# Mutating a nanobody against a Tremellomycetes NAD(P)-binding protein

The target is an NAD(P)-binding domain-containing protein from Tremellomycetes.

Target sequence: MSKTFLVFGGGGKVARHFARLAVMEGHEVVSVVRNDDHSADLKALGAQPAIASLEEITVPSLTSLLTQHSPDSVVFSAGAGGKGPQSRTRAVDYEGAVKVFDAMENANVKRLLYVGASDVRDTTKEAPEWYTEESKSKSDSAWKSMPDYMKAKYDAELELHSRKALEYTVLRPGWLTLEPAGGVELGKTQIGNTSRELVAQVLLACAQEPGTAGLTFDVLDGQGTIQDELNKVVQGKIDAWTG

Starting nanobody, numbered sequentially along the chain: QVQLQESGGGLVQAGGSLRLSCAASGSISREAPMGWYRQAPGKEREFVAGITFLGFTKYADSVKGRFTISRDNAKNTVYLQMNSLKPEDTAVYYCAVGAPIWDRSLGYYVGRPIYWGQGTQVTVSS

Folding the sequences together gives this model.
């Protein structure tokens, strides 16, 4: 059946791949973007651009946007990319996300597909037990080089996990690449690379799999099929969230 | 613009099996969903099974548990494995692909036609 998706960060590469795939399957996609820069490209994919800045929008205005479109699911793929003024990463990746969570609850829109990042965790605890020594080293390096980005992502994810009214799936890709999608590994993975196109494929698959609600899991380039890996995560109730 | 080549039909005894295949080519997206419909003599064409690019499947109730749809995305080919065949499965089976028509001047989705193959006859004898 046709669904309506409201996509925050709609101008991003993951989001554009998602829009292409979802429209091809007969879904409606509303792509939320800061300005008109991507409007022509989004329309060419069959998506409907909607202008809203997460940095500036109020929760009541965002609630109105949700009620106007009445989406079946929200996709959150927004982020500042770890750059800009000291406050922009926090304003988009954390505060913007929390505004979306609040507005979804106000509008009674429950299904959320959230794009986080791998290794977003409470670093006062030991590294996840499944990490190799190589992954532990990569984890230390990432937190050292991008602490504001990682912290903002962690705070958003922590907030999301407290929102029991939301039926969320948190996807945690590794280092995003421009390579075409290949095979996948889902669940509790090592730290590595993830094709942006693959993230979009997994997003759409999760939208069609209610068993992913309440789960947080990593998304990595790998050798499995999306169907097999998704079945593994759902049947095993695999959750990479460590608190 | 879209070409669908079906194969695998034939005559089989009740309880037997057949495997249909359909290769899609032409100007349709390889990411479009594909499926099978069937039409028995004197009946309307009915849905049998469908599969998305990502492997999600749907089945008509009458074939659940007996038929399996699968897809090879590299070959843009869909398959229908038909087991435990019954005389009421006798029909012409049509490969189908649905793709959106996007009107670039209007900026809106204006329709989703279904493209059909020529059909392949499946006959199940008592």
């Amino acid at each position: 059946m046709s669904k309506t998706f409201l996509v925050f960060g709609g101008g991003g590469k993951v989001a554009r791949h998602f829009a292409r795939l979802a429209v091809m399957e007969g879904h409606e996609v509303v792509s939320v973007v800061r300005n008109d820069d991507h409007s022509a490209d989004l329309k060419a994919l069959g998506a409907q651009p909607a202008i809203a800045s997460l940095e500036e929008i109020t929760v009541p205005s965002l609630t109105s946007l949700l009620t106007q479109h009445s989406p079946d699911s929200v996709v959150f793929s927004a982020g500042a990319g770890g750059k800009g003024p000291q406050s922009r990463t926090r304003a988009v990746d954390y505060e913007g996300a929390v505004k979306v969570f609040d507005a979804m609850e106000n509008a009674n829109v429950k299904r959320l597909l959230y794009v986080g990042a791998s290794d977003v965790r409470d670093t006062t605890k030991e590294a996840p037990e499944w990490y190799t020594e190589e992954s532990k080293s990569k984890s230390d390096s990432a937190w050292k080089s991008m602490p504001d980005y990682m912290k903002a992502k962690y705070d958003a994810e922590l907030e999301l996990h407290s929102r029991k009214a939301l039926e969320y799936t948190v996807l945690r890709p590794g280092w995003l690449t421009l390579e075409p999608a290949g095979g996948v590994e889902l669940g509790k993975t090592q730290i590595g690379n993830t094709s942006r196109e693959l993230v979009a494929q997994v997003l759409l698959a999760c939208a069609q799999e209610p068993g992913t609600a309440g789960l947080t899991f990593d998304v990595l380039d790998g050798q499995g099929t999306i169907q097999d890996e998704l079945n593994k995560v759902v049947q095993g109730k695999i959750d990479a969230w460590t608190g | 613009q879209v070409q669908l080549q079906e194969s695998g039909g034939g005559l089989v005894q009740a309880g037997g099996s057949l495997r249909l295949s359909c290769a899609a080519s032409g100007s349709i997206s390889r990411e479009a969903p594909m499926g099978w419909y069937r039409q028995a003599p004197g009946k309307e064409r009915e849905f049998v099974a469908g599969i998305t690019f990502l492997g999600f499947t749907k089945y008509a109730d009458s074939v659940k548990g007996r038929f399996t749809i699968s897809r090879d995305n590299a070959k843009n080919t869909v398959y229908l494995q038909m087991n435990s065949l019954k005389p009421e499965d006798t029909a012409v089976y049509y490969c189908a692909v649905g793709a959106p028509i996007w009107d670039r001047s209007l900026g809106y989705y204006v329709g989703r036609p279904i493209y059909w193959g020529q059909g392949t006859q499946v006959t199940v004898s008592s």

All structures and mutational effects described here come from computation, and none has been measured experimentally.

## Trial 1: K58D

Lys58, in the nanobody's CDR2, only grazes the target's Met1, and K58D reverses its charge. The mutation is predicted to be very harmful, so the starting design remains the current lead. The variant cannot be placed reliably on the target. Losing such a faint contact hardly explains this, though an acid may be unwelcome on the same side of the binder that meets target Glu25.

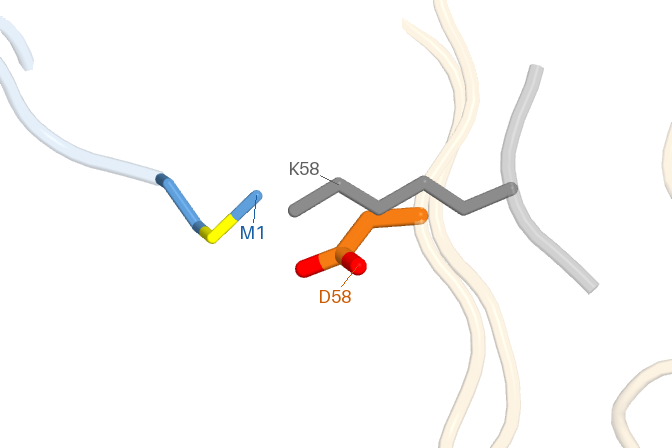
K58D near target Met1, with the old side chain in gray, the new one in orange and target residues in blue. Dashes in these pictures mark polar contacts in a single prediction; the text follows the consensus of the predictions, so the two can differ.

## Trial 2: T52H

T52H puts an imidazole ring in place of CDR2's Thr52, which rests against Glu25 on a target helix. Predicted binding is sharply reduced, and the mutation is dropped. No dependable binding mode emerges, perhaps because the rigid ring needs more room than the compact threonine.

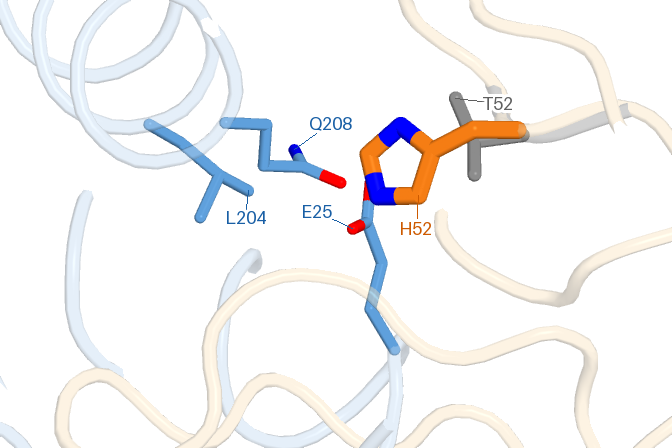
T52H, laid onto the earlier design's pose, with target Glu25, Leu204 and Gln208.

## Trial 3: P100W

In CDR3, Pro100 lies against the target's Met24, and P100W replaces it with the largest side chain. The variant comes out far behind in the prediction and is set aside. Its position on the target is uncertain. Tryptophan probably crowds this spot, and it also removes proline's restraint on the loop backbone.

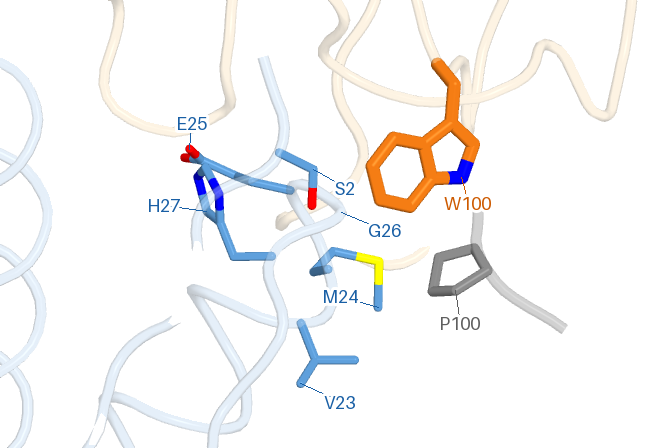
P100W, overlaid on the earlier design's pose, with target Val23, Met24, Glu25 and Gly26 among the residues drawn.

## Trial 4: A32K

Ala32 of CDR1 also touches target Met24, and A32K lengthens it into a charged side chain. Computed binding goes down steeply, leaving the current lead in place. The model finds no convincing complex. A hydrophobic contact that suits a methyl group seems a poor home for a long chain whose amine needs water or a partner.

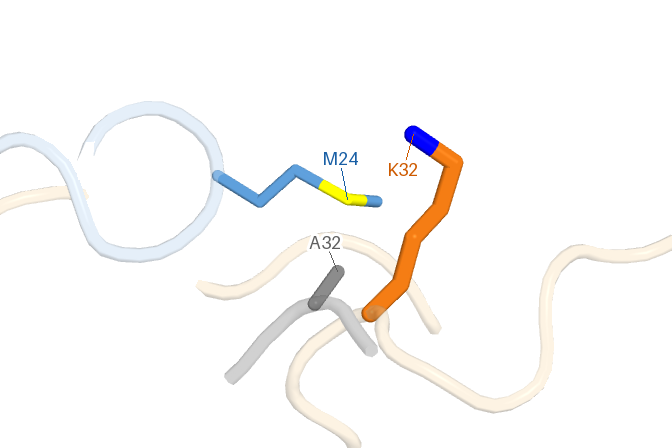
A32K beside target Met24.

## Trial 5: P100I

P100I exchanges the proline against target Met24 for a branched aliphatic residue. This is predicted to be severely damaging and is not kept. Again the nanobody has no well-defined placement. Since isoleucine is hydrophobic and much smaller than tryptophan, the position may depend on proline's particular shape or backbone geometry.

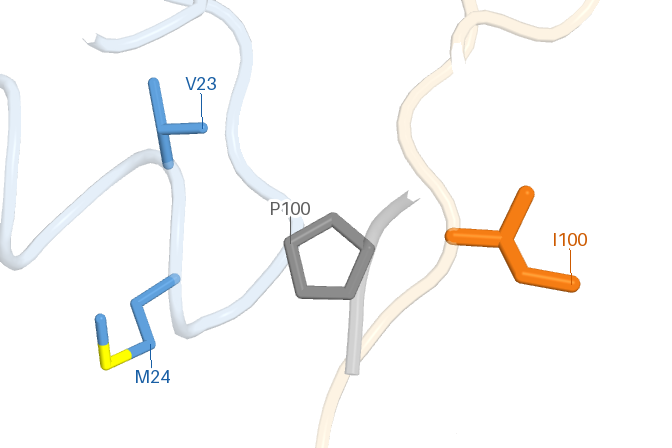
P100I with target Val23 and Met24.

## Trial 6: T52R

T52R places a positive charge where the binder's Thr52 meets target Glu25. The variant comes out behind in the prediction, and threonine stays. Arg52 does form a salt bridge with Glu25 and a hydrogen bond to target Gln208, while binder Tyr109 gains a hydrogen bond to the target's Ala44 backbone and binder Arg112 reaches target Gly26. However, the binder's Leu54 loses target Leu204, and its Phe56 loses Gln208. As with histidine, extra bulk appears to be the trouble, here disturbing neighboring packing that the new polar bonds do not repay.

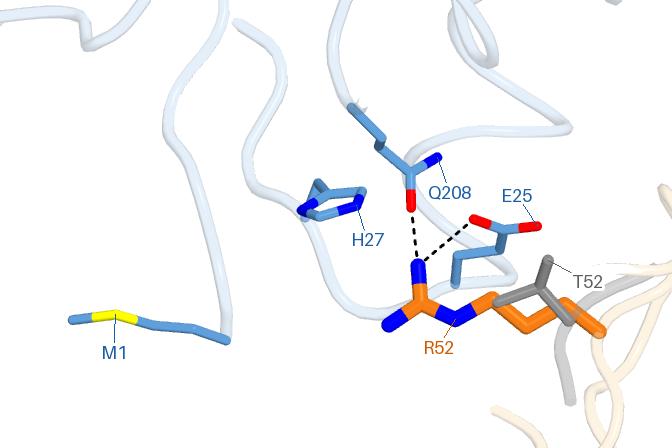
T52R with target Met1, Glu25, His27 and Gln208.

## Trial 7: R112K

Arg112 in CDR3 donates a hydrogen bond to the backbone of target Met24, and R112K keeps the charge on a shorter side chain. Predicted binding is reduced, so the current lead is retained. Lys112 makes no lasting contact, the nanobody shifts, and its Trp102 comes away from target Ala44. Charge alone is evidently insufficient, and arginine's reach and multiple hydrogen-bond donors probably matter.

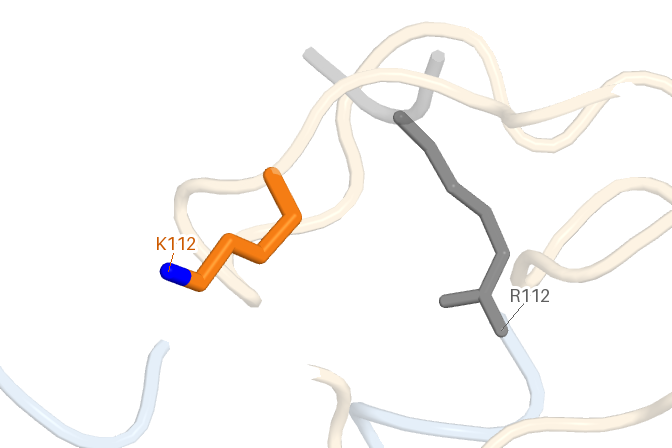
R112K, with the old binder laid onto the new pose and no target residue close enough to draw.

## Trial 8: G98D

Gly98, near the start of CDR3, has no stable contact with the target, and G98D gives it a short acidic side chain. The mutation is predicted to be helpful, and this variant becomes the current lead. Asp98 only brushes target Met24, but Pro33 in CDR1 now sits against target Glu25. The benefit may be indirect, since replacing a flexible glycine could settle the loops around that helix.

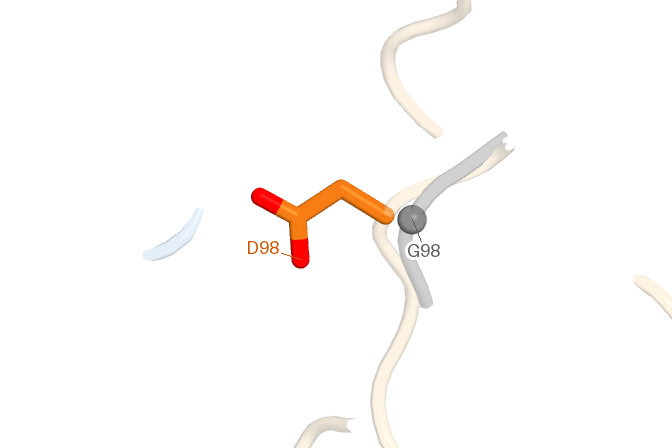
G98D, with no target residue near enough to be shown.

## Trial 9: E31D

Glu31 of CDR1 forms a salt bridge with target Arg20 and leans on Leu21, despite the nearby negative charge of target Glu197. E31D shortens it by one methylene. Computed binding drops heavily, and the glutamate is kept. The variant has no trustworthy docked arrangement. Glutamate's length is probably needed to reach Arg20 while covering Leu21.

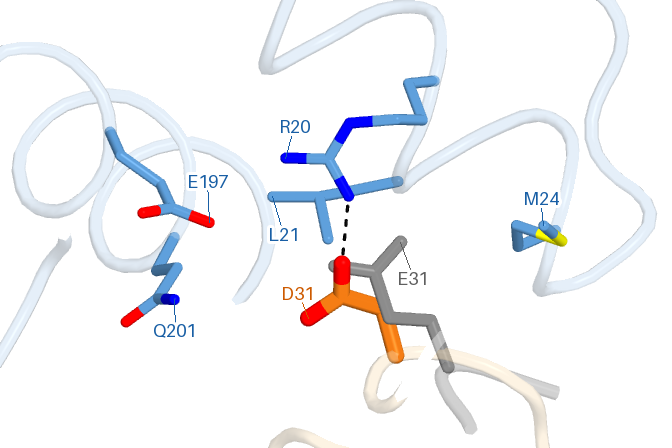
E31D among target Arg20, Leu21, Met24, Glu197 and Gln201.

## Trial 10: F56Y

F56Y adds a hydroxyl to Phe56 of CDR2, whose ring lies on Ala205 and Gln208 of a target helix. The change is predicted to be highly damaging and is discarded. Tyr56 merely skims target Gln208 and Gln227, and binder Leu54 loses its contact with Ala205. The hydroxyl likely finds neither room nor a good partner, displacing the ring and its neighbor together.

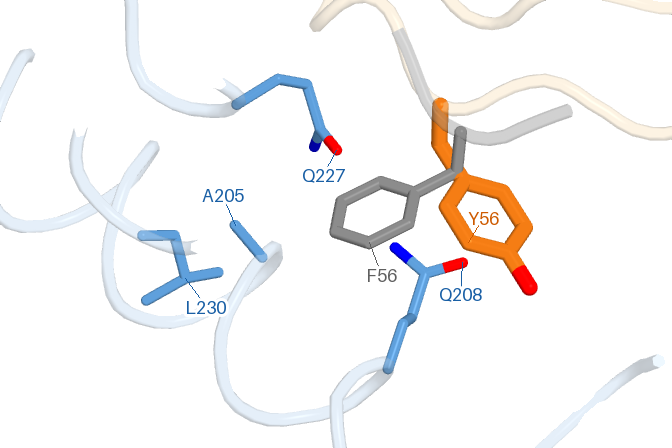
F56Y with target Ala205, Gln208, Gln227 and Leu230.

## Trial 11: K58R

In the current lead, the binder's Lys58 makes no persistent target contact, and K58R swaps one base for another. Predicted binding is essentially unchanged, so the lysine stays. Arg58 does not engage the target either. Set beside K58D, this suggests that charge matters more here than the exact side chain.

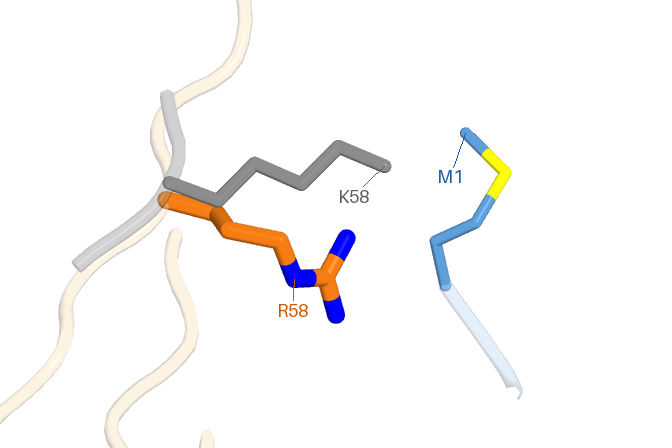
K58R near target Met1.

## Trial 12: Y109F

Tyr109 of CDR3 rests on target Leu45 and Gly46, where a helix gives way to a loop, and Y109F removes its hydroxyl. The mutation is predicted to be harmful and is not carried forward. Phe109 no longer holds a steady contact with the target. The hydroxyl may help position the ring, although no hydrogen bond from it to the target is evident in the current lead.

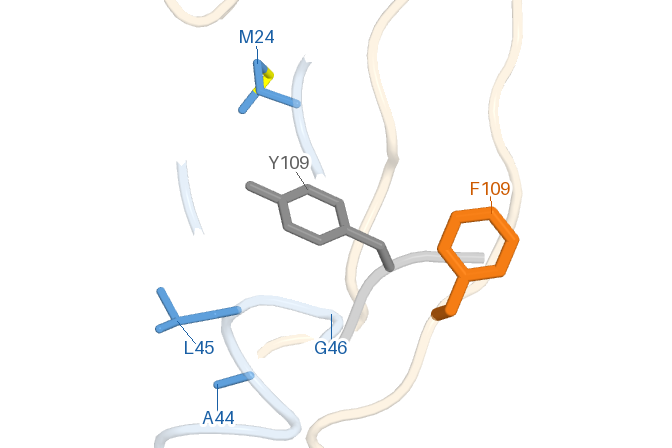
Y109F with target Met24, Ala44, Leu45 and Gly46.

## Trial 13: L54V

Leu54 in CDR2 nestles against target Gln201, Leu204 and Ala205, and its backbone hydrogen-bonds to target Gln227. L54V trims the side chain by one carbon. This is predicted to be tolerated but brings no clear gain, so leucine remains. Val54 gives up Leu204 and keeps the other contacts, while binder Tyr109 picks up target Met24 and binder Ala32 loses it. A smaller hydrophobic group seems able to cover enough of this patch.

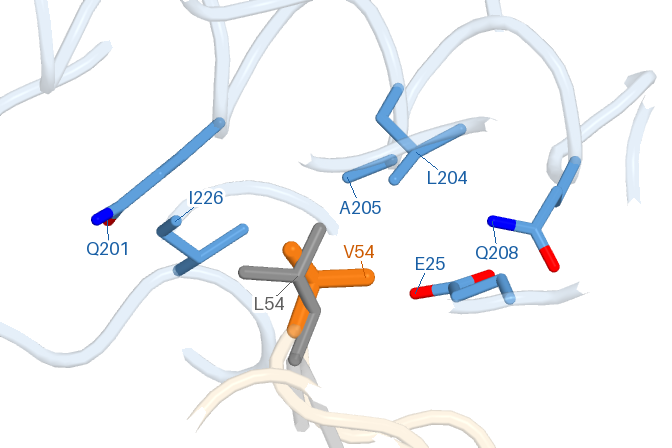
L54V with target Gln201, Leu204, Ala205 and surrounding residues.

## Trial 14: R112Y

The binder's Arg112 now hydrogen-bonds to the backbone of both Val23 and Met24 on the target, and R112Y substitutes an aromatic residue with one hydroxyl. Computed binding goes down, and arginine is retained. Tyr112 bonds to Val23 and touches target Gly26, but misses Met24. Lysine also loses the Met24 bond, which suggests that guanidinium is especially suited to the exposed carbonyls at this helix end.

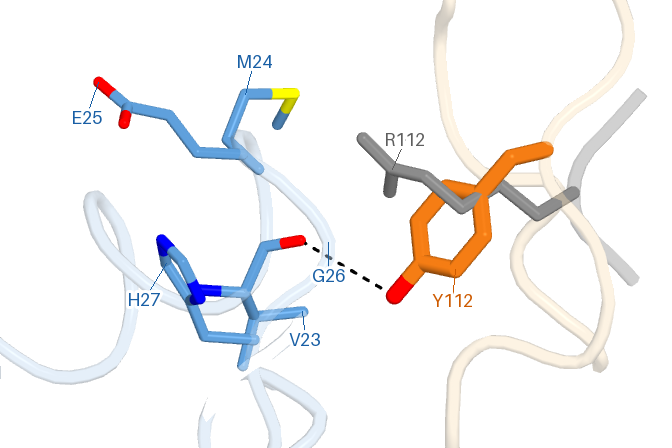
R112Y beside the target stretch from Val23 to His27.

## Trial 15: L54T

L54T puts a small polar residue in place of the binder's leucine against target Gln201, Leu204 and Ala205. The variant falls behind in the prediction and is dropped. Thr54 preserves the Gln201 contact and the backbone bond to target Gln227, but loses Leu204 and Ala205, and binder Phe56 also leaves Ala205. Threonine is about the size of the tolerated valine, so its polarity is the likely problem.

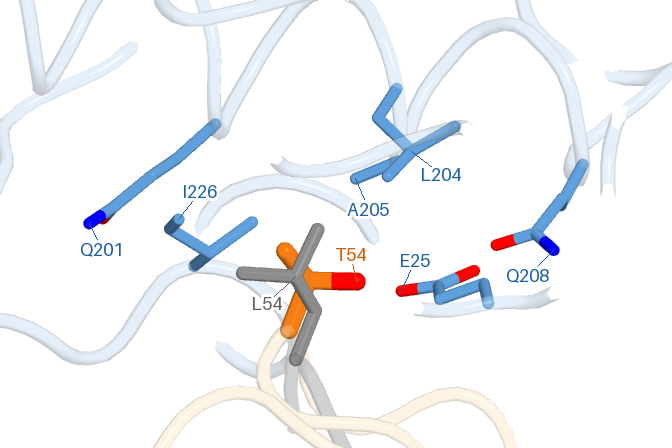
L54T with target Gln201, Leu204, Ala205 and their neighbors.

## Trial 16: P100L

P100L replaces the CDR3 proline on target Met24 with leucine. Predicted binding is greatly reduced, and the current lead stands. Leu100 touches both target Val23 and Met24, and binder Pro33 also gains Met24, so the contacts do not account for the loss. With tryptophan and isoleucine faring as badly, proline's compact ring and its hold on the loop are the plausible explanation.

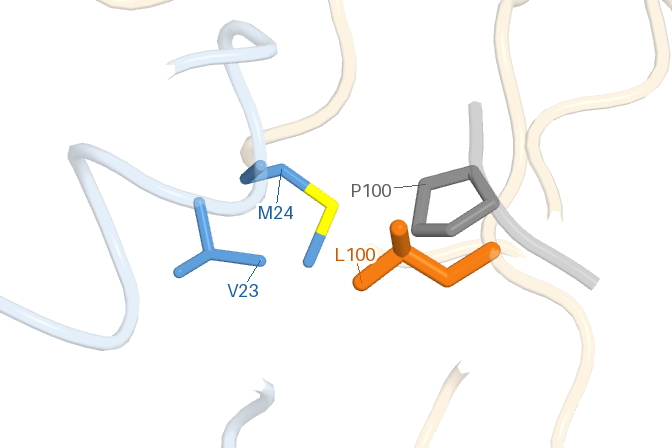
P100L next to target Val23 and Met24.

## Trial 17: P113K

Pro113 follows Arg112 in CDR3 and makes no sustained contact with the target. P113K frees the backbone there and adds a positive charge. The mutation is predicted to be strongly advantageous, and the variant becomes the current lead. Lys113 also stays off the target, so direct contacts do not explain the gain. A better-seated CDR3 or more favorable electrostatics is possible, but neither is established.

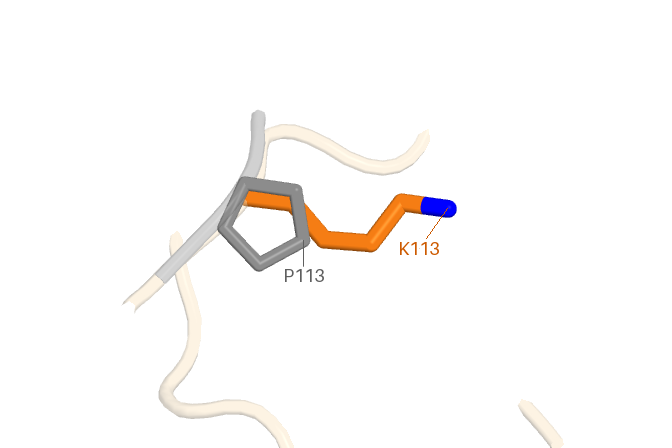
P113K, with no target residue within drawing range.

## The final design

The best design overall carries G98D and P113K. It comes out far ahead of the starting nanobody in the prediction, and its interface is modelled with confidence.

Final sequence: QVQLQESGGGLVQAGGSLRLSCAASGSISREAPMGWYRQAPGKEREFVAGITFLGFTKYADSVKGRFTISRDNAKNTVYLQMNSLKPEDTAVYYCAVDAPIWDRSLGYYVGRKIYWGQGTQVTVSS

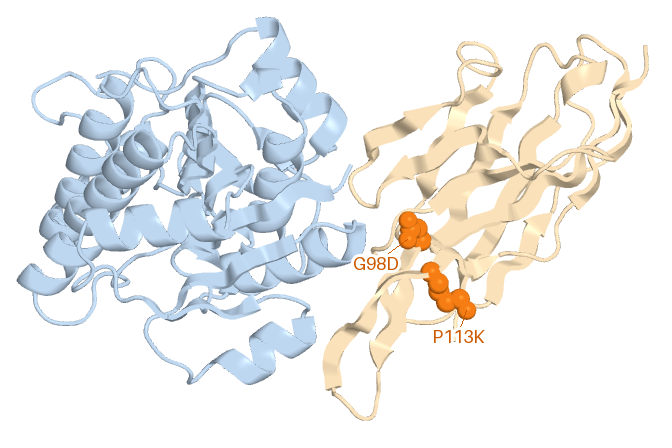
The whole final complex, with the target in pale blue, the binder in pale orange and the side chains that differ from the start as orange spheres.

## What this target wants from a binder

The predictions favor a close fit around the target helix running from Arg20 to Glu25. On the binder, that means a full-length glutamate at 31 for target Arg20 and Leu21, small Ala32 and Pro100 against Met24, and compact Pro33 and Thr52 against Glu25. Arginine is preferred at 112, where it bonds to the backbone of target Val23 and Met24.

On one flank, the target surface from Gln201 to Gln208 favors hydrophobic CDR2 residues, with leucine or valine at 54 and phenylalanine at 56. On the other, binder Trp102 and Tyr109 cover target Ala44 and Leu45, and tyrosine is preferred to phenylalanine at 109.

The predictions argue against added bulk at binder positions 32, 52 and 100, hydroxyls at 54 and 56, and aspartate at 31 or 58. Both predicted gains, Asp98 and Lys113, lie in CDR3 and scarcely meet the target, if at all. The modelled preference is therefore to preserve the contact residues and tune the loop that supports them.